Side-chain substitutions in an antibody Fv against phosphoribosyl-ATP pyrophosphatase

The target was phosphoribosyl-ATP pyrophosphatase from Eubacteriales, with the sequence: MNQNNVIKDLYEIIEDRKINPGENSYTSYLFEKGLDKILKKVGEECSEVIIGSKNNNKNEIIYEISDLIYHILVLMVEQNIKLEDIEKELSKRREKTGNKKPERIGVDKNS

The starting antibody Fv, numbered sequentially along each chain, was: VH: EVQLVESGGGLVQPGGSLRLSCAASGFTFSDYEMHWVRQAPGKGLEWVAYINIKYDLISYADSVKGRFTISADTSKNTAYLQMNSLRAEDTAVYYCARGEKHYAGYLDYWGQGTLVTVSS VL: DIQMTQSPSSLSASVGDRVTITCRASQSIFFGLAWYQQKPGKAPKLLIYSASFLESGVPSRFSGSRSGTDFTLTISSLQPEDFATYYCQQVLSFPYTFGQGTKVEIK

In silico complex, binder last:
Amino acid sequence: MNQNNVIKDLYEIIEDRKINPGENSYTSYLFEKGLDKILKKVGEECSEVIIGSKNNNKNEIIYEISDLIYHILVLMVEQNIKLEDIEKELSKRREKTGNKKPERIGVDKNS
Amino acid sequence: EVQLVESGGGLVQPGGSLRLSCAASGFTFSDYEMHWVRQAPGKGLEWVAYINIKYDLISYADSVKGRFTISADTSKNTAYLQMNSLRAEDTAVYYCARGEKHYAGYLDYWGQGTLVTVSS
Amino acid sequence: DIQMTQSPSSLSASVGDRVTITCRASQSIFFGLAWYQQKPGKAPKLLIYSASFLESGVPSRFSGSRSGTDFTLTISSLQPEDFATYYCQQVLSFPYTFGQGTKVEIK
């Protein structure tokens, strides 16, 4: 059986490393430095995704997107935001578009 | 294209010192973690040390703490293992290996190893 | 330290056999487990990362799975080139301990 939920697995590992801060891992280092360092890394990796995309380099894009996702997960753990919180928000947005053709104004909430 | 080449192994007496080198090429050296893993003759693998090169984050196995020092020189794309106060049980093939820089120490590329023999 | 208990220590099998190797962690390591293959006189080669993902270039006959703290490497149809020693490694927390290895011999 393939247990392929890498994002959930990664989130759980990051969460564990916050609880056990005695490690010299990069993740533990980020939590030690705190929110401002984590936010800086998110911005830097977002910039690298942009650069990789402008260079039309698929391997670079994949690498930098993966780096960005990792740092976003670190941010979420730091701020006590769970994966299910994101899933609920995205599901809510999907319901808003289910009954009507999208418009710039006046999207009907009734789904 | 990724290559790791160890050097510096040899015969040394108990209590002696040796410095191993791991020359890296084919990737951005400072973006990765480097590990040392050893294997005594006829035995299994033993993790020895790691360095996160960019932030100088370091960890050692208990069996080598206080005796071994891992370091890296980004200008030479080379990681080092300084081994002091060597003991017979340190006899092994020493591998350097590259790890992903985030949560994982998955060692995706390995050198071919260098033999260290500690014998009187 | 997290101990990794690997079994069996050795096995003999024929080409075409299904081979299963297990590794048990002494505490939760989530999916923080890698499998390596080592042939005589060679460096180890990464086969599987995050418990179940195949490294690039690894044949699809290799698979990994997790049940709690029990991890399994499966070779669905053993080939002559699969004669090697296999190691698991936990990569959750330092020290990144290895299992003691499983030697696979072809009859």
């Amino acid at each position: 059986m393939n247990q392929n939920n890498v994002i959930k697995d990664l989130y759980e590992i990051i969460e564990d490393r916050k609880i056990n801060p005695g490690e010299n891992s990069y993740t533990s280092y980020l939590f030690e430095k705190g929110l401002d360092k984590i936010l800086k890394k998110v911005g830097e990796e977002c910039s690298e995704v942009i650069i990789g995309s402008k260079n039309n380099n698929k391997n670079e894009i994949i690498y930098e997107i993966s780096d960005l996702i990792y740092h976003i997960l670190v941010l979420m753990v730091e701020q006590n935001i769970k994966l299910e919180d994101i899933e609920k928000e995205l599901s809510k947005r999907r319901e808003k578009t289910g009954n009507k053709k999208p418009e710039r104004i006046g999207v009907d909430k009734n789904s | 294209e990724v290559q790791l080449v160890e050097s510096g192994g040899g015969l040394v007496q108990p209590g002696g010192s040796l410095r191993l080198s791991c020359a890296a090429s084919g990737f951005t050296f400072s973006d990765y973690e480097m590990h040392w893993v050893r294997q005594a003759p006829g035995k299994g693998l033993e993790w020895v040390a790691y360095i996160n090169i960019k932030y100088d984050l370091i960890s050692y196995a208990d069996s080598v703490k206080g005796r071994f020092t891992i370091s890296a020189d980004t200008s030479k794309n080379t990681a080092y293992l300084q081994m002091n106060s060597l003991r017979a049980e340190d006899t092994a093939v020493y591998y350097c290996a590259r790890g992903e820089k985030h949560y994982a120490g998955y060692l995706d590329y390995w050198g071919q190893g260098t033999l260290v023999t500690v014998s009187s | 330290d997290i101990q990794m208990t690997q079994s069996p220590s050795s096995l003999s099998a024929s080409v075409g056999d299904r081979v299963t190797i297990t590794c048990r962690a002494s505490q939760s390591i989530f999916f923080g487990l890698a499998w390596y293959q080592q042939k005589p006189g060679k460096a180890p080669k990464l086969l599987i990362y995050s418990a179940s993902f195949l490294e690039s270039g690894v044949p699809s006959r290799f698979s990994g799975s997790r049940s709690g703290t029990d991890f399994t490497l499966t070779i669905s149809s053993l080939q002559p080139e699969d004669f090697a020693t296999y190691y698991c490694q936990q990569v959750l927390s330092f020290p990144y301990t290895f299992g003691q290895g499983t030697k696979v011999e072809i009859k």

All structures and binding outcomes described here were computed predictions, and none was measured experimentally.

The heavy-chain Y55E substitution was predicted to compromise affinity severely. In CDR-H2 of the starting design, the tyrosine lay against target Y26 and Y29, whereas the mutant could not be placed reliably on the target. A charged carboxylate was probably a poor replacement for a ring beside these aromatic residues.

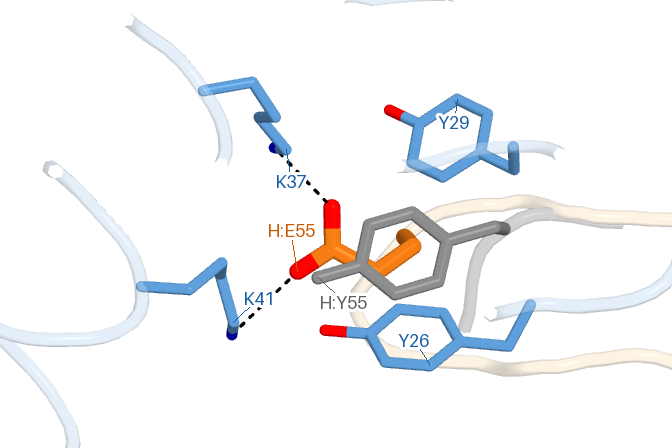
Heavy-chain Y55E is shown with the old side chain in gray, the new one in orange, and target Y26, Y29, K37 and K41 in blue. Each close-up shows one of several predicted models, with close polar atoms joined by dashes; the discussion ignores those that don't recur across predictions.

Heavy-chain A104P gave a large predicted regression from the starting design. This CDR-H3 alanine only grazed target R17, so lost contact hardly explained why the mutant had no dependable binding geometry. Proline restricts the backbone and may have distorted the loop.

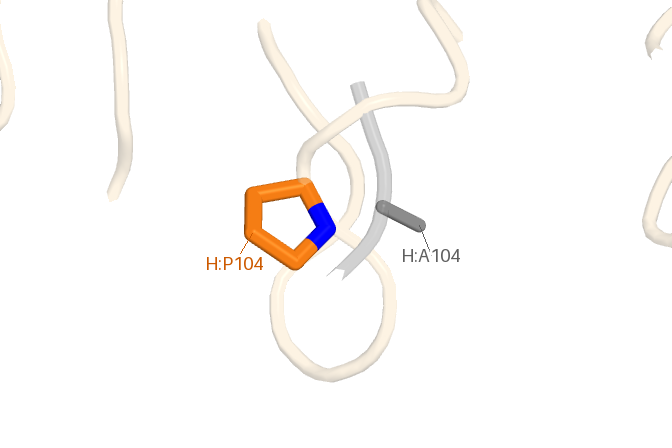
Heavy-chain A104P is overlaid on the earlier design's pose, with no target residue near enough to draw.

Bearing the heavy-chain L57S substitution, the binder was predicted to bind far less strongly. The CDR-H2 leucine had rested against target Y26 and Y29, and no convincing complex emerged with serine. The small, polar side chain presumably could not cover those rings.

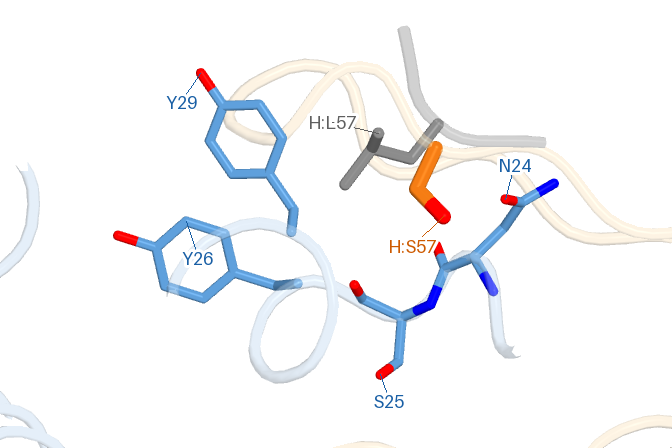
Heavy-chain L57S is overlaid on the earlier pose beside target N24, S25, Y26 and Y29.

The next mutant combined heavy-chain Y50G, Y55Q and Y103K, and its predicted affinity was greatly lowered. Heavy-chain Y50 had hydrogen-bonded to the backbone of target N24, heavy-chain Y55 had met target Y26 and Y29, and heavy-chain Y103 had covered target L10 and I13. The mutant's placement was uncertain. Losing three rings probably removed too much packing, although no single substitution could be blamed.

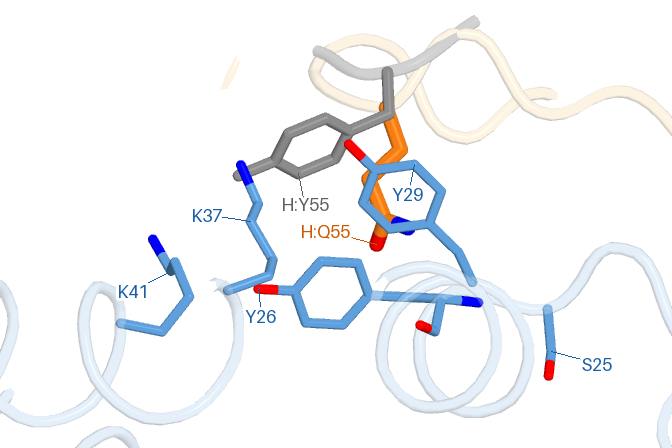
Heavy-chain Y55Q is overlaid on the earlier pose near target S25, Y26, Y29, K37 and K41.

Together, light-chain F30Y, F53Y and L92F were predicted to boost affinity. Light-chain Y30 in CDR-L1 gained a hydrogen bond to target D16. In CDR-L3, F92 packed against target D16 and R17 where leucine had met I13, and it kept the backbone hydrogen bond to R17. In CDR-L2, Y53 only brushed the target, whereas phenylalanine had packed against target N4 and V6. The gain may have arisen around target D16, but the substitutions were not tested separately. All three were carried forward.

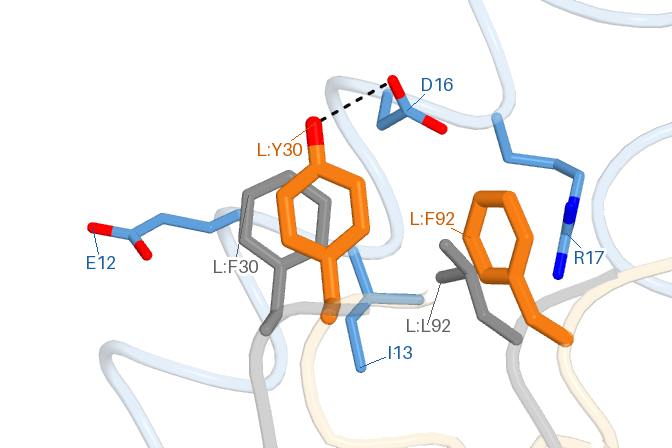
Light-chain L92F and F30Y are shown with target E12, I13, D16 and R17.

Light-chain S93R was a predicted improvement on the best design so far. Serine had scarcely reached target R17 and E23. Arginine formed salt bridges with target D16 and E23, lay against target N20 and hydrogen-bonded to its backbone. These attractions apparently outweighed the nearby positive charge of target R17, and the substitution was kept.

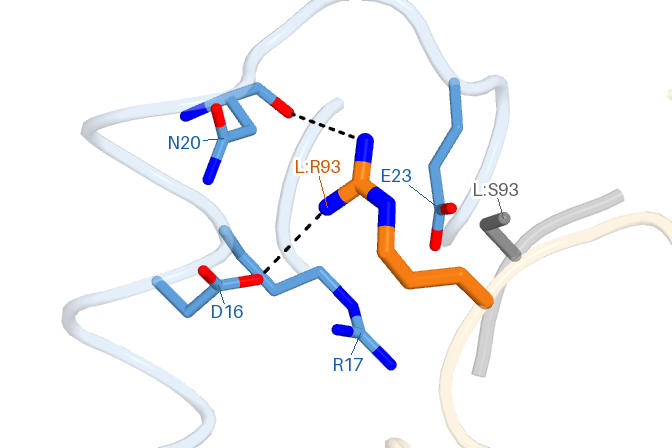
Light-chain S93R is shown with target D16, R17, N20 and E23.

Bearing heavy-chain L57S, this updated binder was predicted to bind much less strongly. Leucine now contacted target N24 and Y29, and serine again left no reliable complex. The light-chain gains evidently could not compensate for losing it.

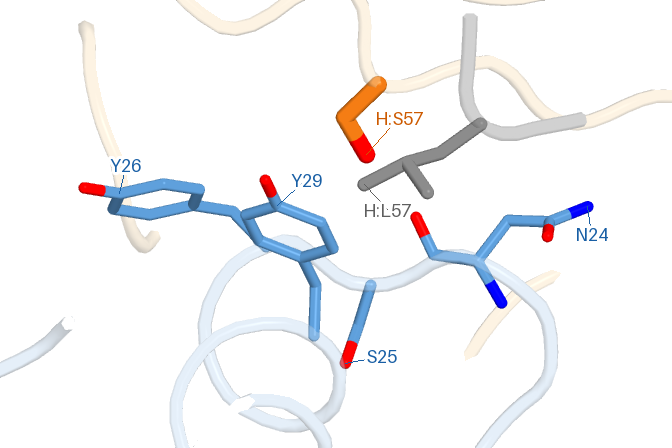
Heavy-chain L57S is shown with target N24, S25, Y26 and Y29.

With heavy-chain L57V, predicted affinity was lowered relative to the best design so far. Valine still met target N24 and Y29 and added S25, but heavy-chain Y50 lost its hydrogen bond to target N24, and heavy-chain K54 approached the like-charged target K41. The shorter, beta-branched side chain may have shifted how CDR-H2 sat.

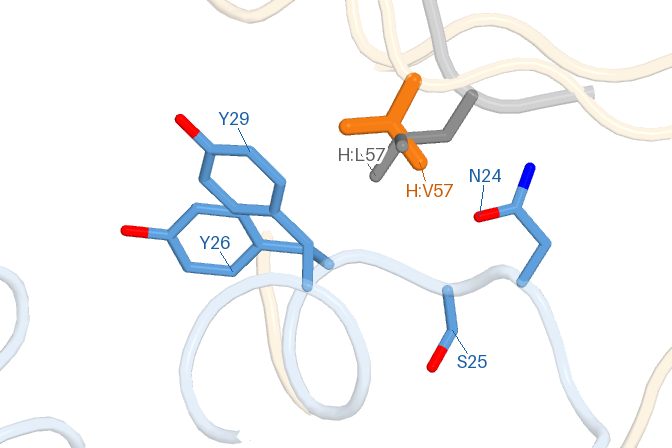
Heavy-chain L57V appears beside target N24, S25, Y26 and Y29.

Heavy-chain I58F with light-chain Y30R and F94Y was predicted to compromise affinity. The backbone hydrogen bonds from heavy-chain position 58 to target N24 and from light-chain position 94 to target E23 survived. However, light-chain R30 lost packing against target E12, light-chain Y94 lost it against target E23, and heavy-chain K54 neared target K41. Any of these changes could have contributed.

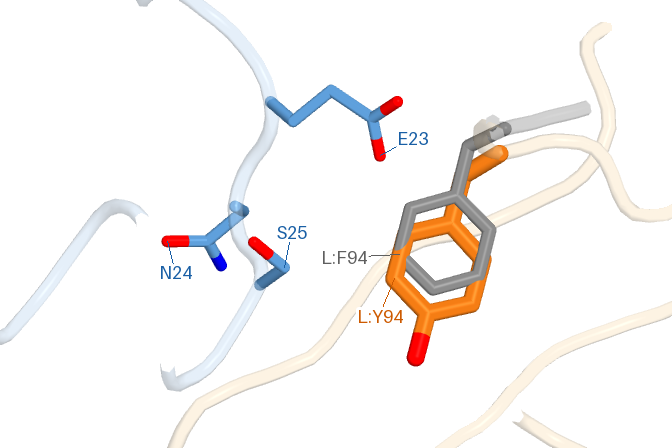
Light-chain F94Y is shown with target E23, N24 and S25.

Heavy-chain H102P brought essentially no predicted change from the best design so far. In CDR-H3, histidine had contacted target Y26 and Y70 and hydrogen-bonded to target D67. Proline retained only the Y26 contact, but heavy-chain Y103 took up a hydrogen bond to target D67, perhaps compensating. Histidine was retained.

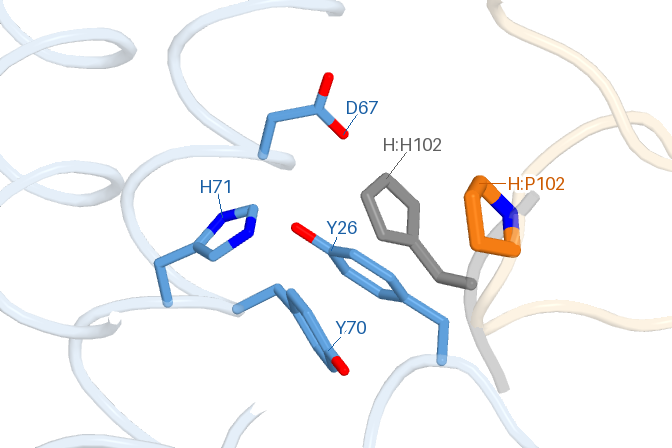
Heavy-chain H102P appears with target Y26, D67, Y70 and H71.

Bearing light-chain Y30K, Y53F and F92D, the binder was expected to bind less strongly. Light-chain K30 kept contact with target I13 but lost E12, while light-chain F53 settled against target V6. Light-chain D92 preserved the backbone bond to target R17 but gave up packing against target I13 and D16, and put a negative charge beside the latter. Repulsion and lost packing were plausible causes, though their shares could not be separated.

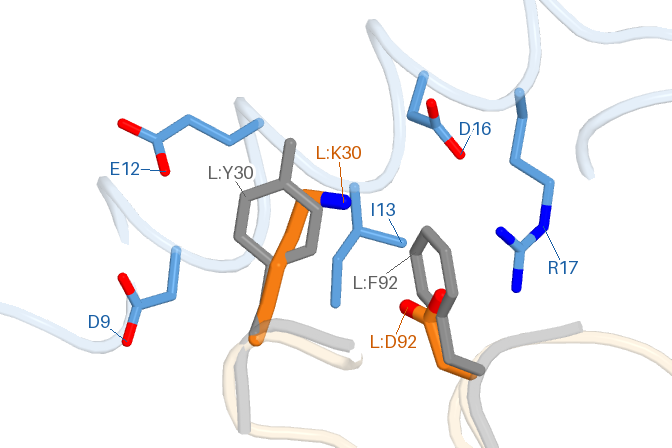
Light-chain F92D and Y30K are shown with target D9, E12, I13, D16 and R17.

For heavy-chain L57Y, computed affinity fell far below that of the best design so far. Tyrosine kept leucine's contacts with target N24 and Y29 and added S25, while heavy-chain K54 again came close to target K41. The contacts did not explain so large a loss, although the ring may have fitted awkwardly.

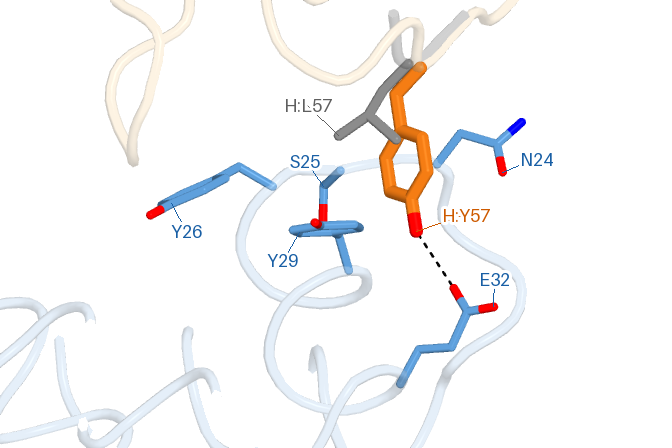
Heavy-chain L57Y is shown with target N24, S25, Y26, Y29 and E32.

The heavy-chain Y103F substitution was predicted to leave affinity about the same. Tyrosine had packed against target L10 and I13, and phenylalanine met target L10 and Y70. The hydroxyl therefore seemed dispensable on this largely nonpolar patch, but the substitution was not adopted.

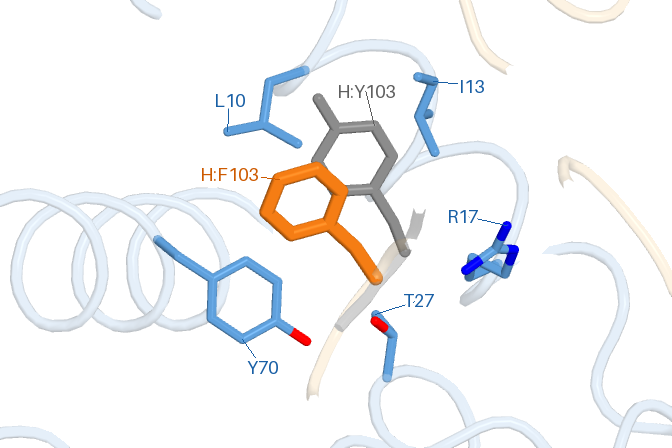
Heavy-chain Y103F appears among target L10, I13, R17, T27 and Y70.

Light-chain F31L showed little predicted difference from the best design so far. Leucine preserved the CDR-L1 phenylalanine's contact with target D9 and also reached target V6, suggesting that an aliphatic side chain could serve as well as a ring. Phenylalanine stayed in the design.

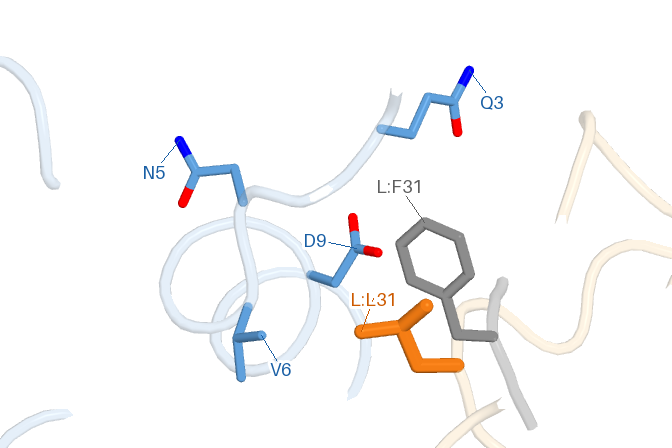
Light-chain F31L is shown with target Q3, N5, V6 and D9.

Bearing heavy-chain H102P with light-chain E55Q and R93S, the binder was predicted to bind with roughly unchanged strength. The proline again came with a hydrogen bond from heavy-chain Y103 to target D67, and light-chain position 55 made no lasting contact in either form. Light-chain S93 gave up both salt bridges and the contacts with target N20. Given arginine's earlier benefit, the contacts did not explain this tolerance, though the other substitutions may have offset a loss. None was kept.

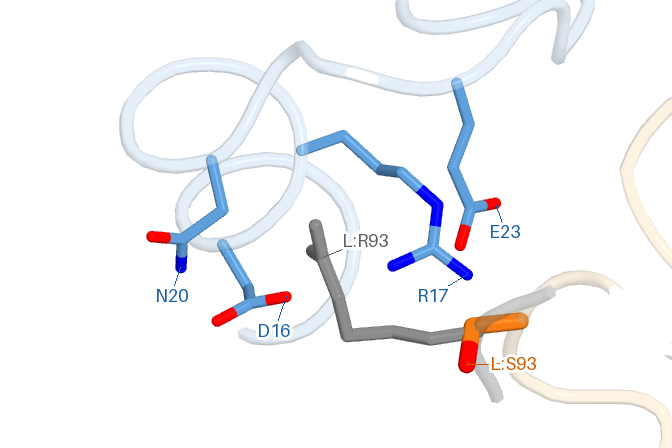
Light-chain R93S is shown with target D16, R17, N20 and E23.

With heavy-chain L57W, predicted affinity was sharply lowered. Tryptophan added target S25 and Y26 to leucine's contacts with N24 and Y29, while light-chain F94 lost contact with target S25. Since smaller and larger replacements had all fared worse, shape probably mattered more here than the extent of contact.

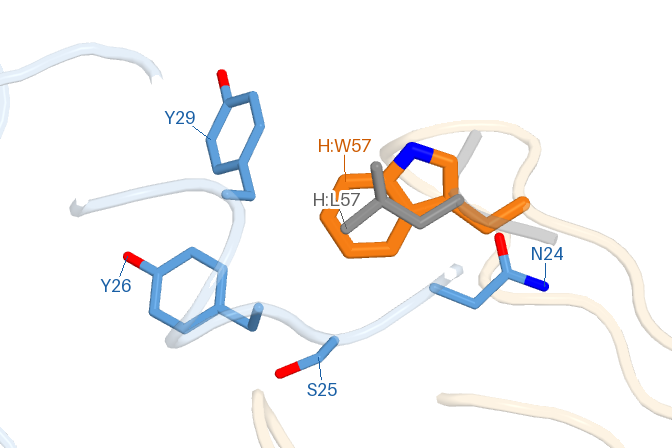
Heavy-chain L57W appears beside target N24, S25, Y26 and Y29.

The light-chain F94H substitution was predicted to spare affinity. Histidine kept the packing and backbone hydrogen bond with target E23, lost contact with target S25, and added a hydrogen bond to the E23 backbone. The exchange appeared about even, and phenylalanine was retained.

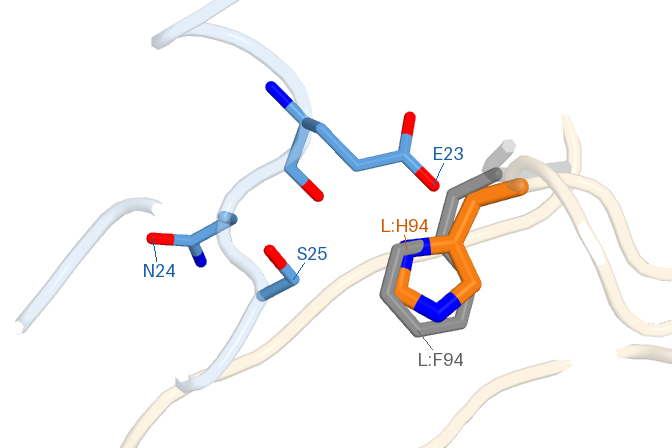
Light-chain F94H is shown with target E23, N24 and S25.

Light-chain G32L was a predicted improvement on the best design so far. The CDR-L1 glycine had made no consistent contact, whereas leucine reached target I13, probably filling unused space beside that hydrophobic residue. Light-chain R93 also gained packing against target E23 and no longer lay close to the charge of target R17. The substitution was kept.

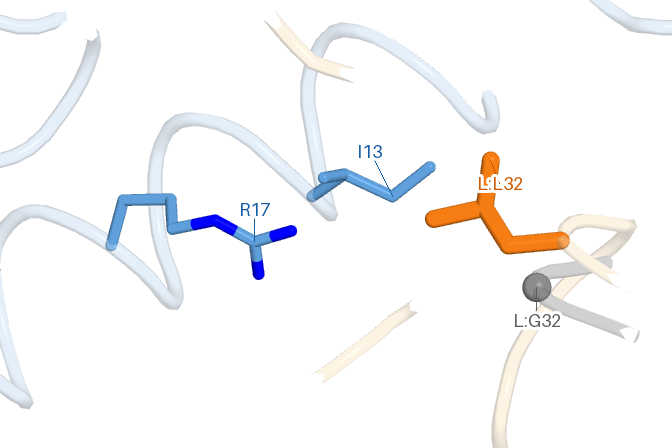
Light-chain G32L is shown with target I13 and R17.

The best design overall carried light-chain F30Y, G32L, F53Y, L92F and S93R, with an unchanged heavy chain. It was predicted to bind far better than the starting design, and its interface was modelled with moderate confidence.

Its sequence was: VH: EVQLVESGGGLVQPGGSLRLSCAASGFTFSDYEMHWVRQAPGKGLEWVAYINIKYDLISYADSVKGRFTISADTSKNTAYLQMNSLRAEDTAVYYCARGEKHYAGYLDYWGQGTLVTVSS VL: DIQMTQSPSSLSASVGDRVTITCRASQSIYFLLAWYQQKPGKAPKLLIYSASYLESGVPSRFSGSRSGTDFTLTISSLQPEDFATYYCQQVFRFPYTFGQGTKVEIK

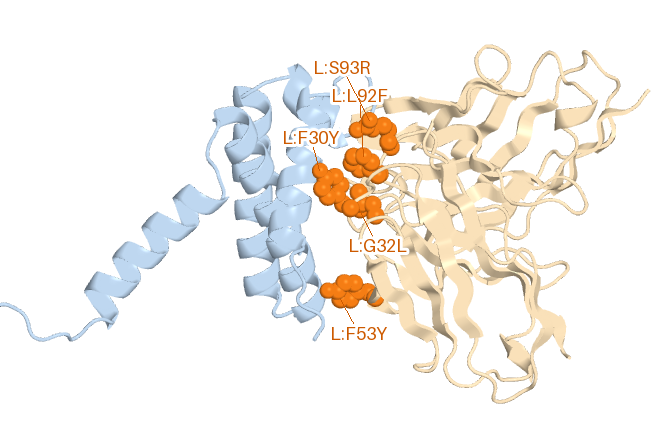
The final complex is shown with the target in pale blue, the binder in pale orange, and side chains that differ from the start as orange spheres.

On the heavy chain, the predictions favored tyrosine at position 55 against target Y26 and Y29, and specifically leucine at 57 beside target Y29. They accepted either tyrosine or phenylalanine at heavy-chain 103, over target L10. Hydrogen bonds from heavy-chain Y50 and the I58 backbone held target N24, while heavy-chain H102 or Y103 could supply one to target D67.

On the light chain, the predictions favored leucine at 32 against target I13 and, as part of a combined change, tyrosine at 30 and phenylalanine at 92 along the same helix. Arginine at light-chain 93 suited target D16 and E23, although one combination did without it. Light-chain positions 31 and 94 tolerated leucine and histidine, respectively. The predictions disfavored glutamate at heavy-chain 55, smaller or aromatic residues at heavy-chain 57, proline at heavy-chain 104, and combinations that exchanged interface rings for charged side chains.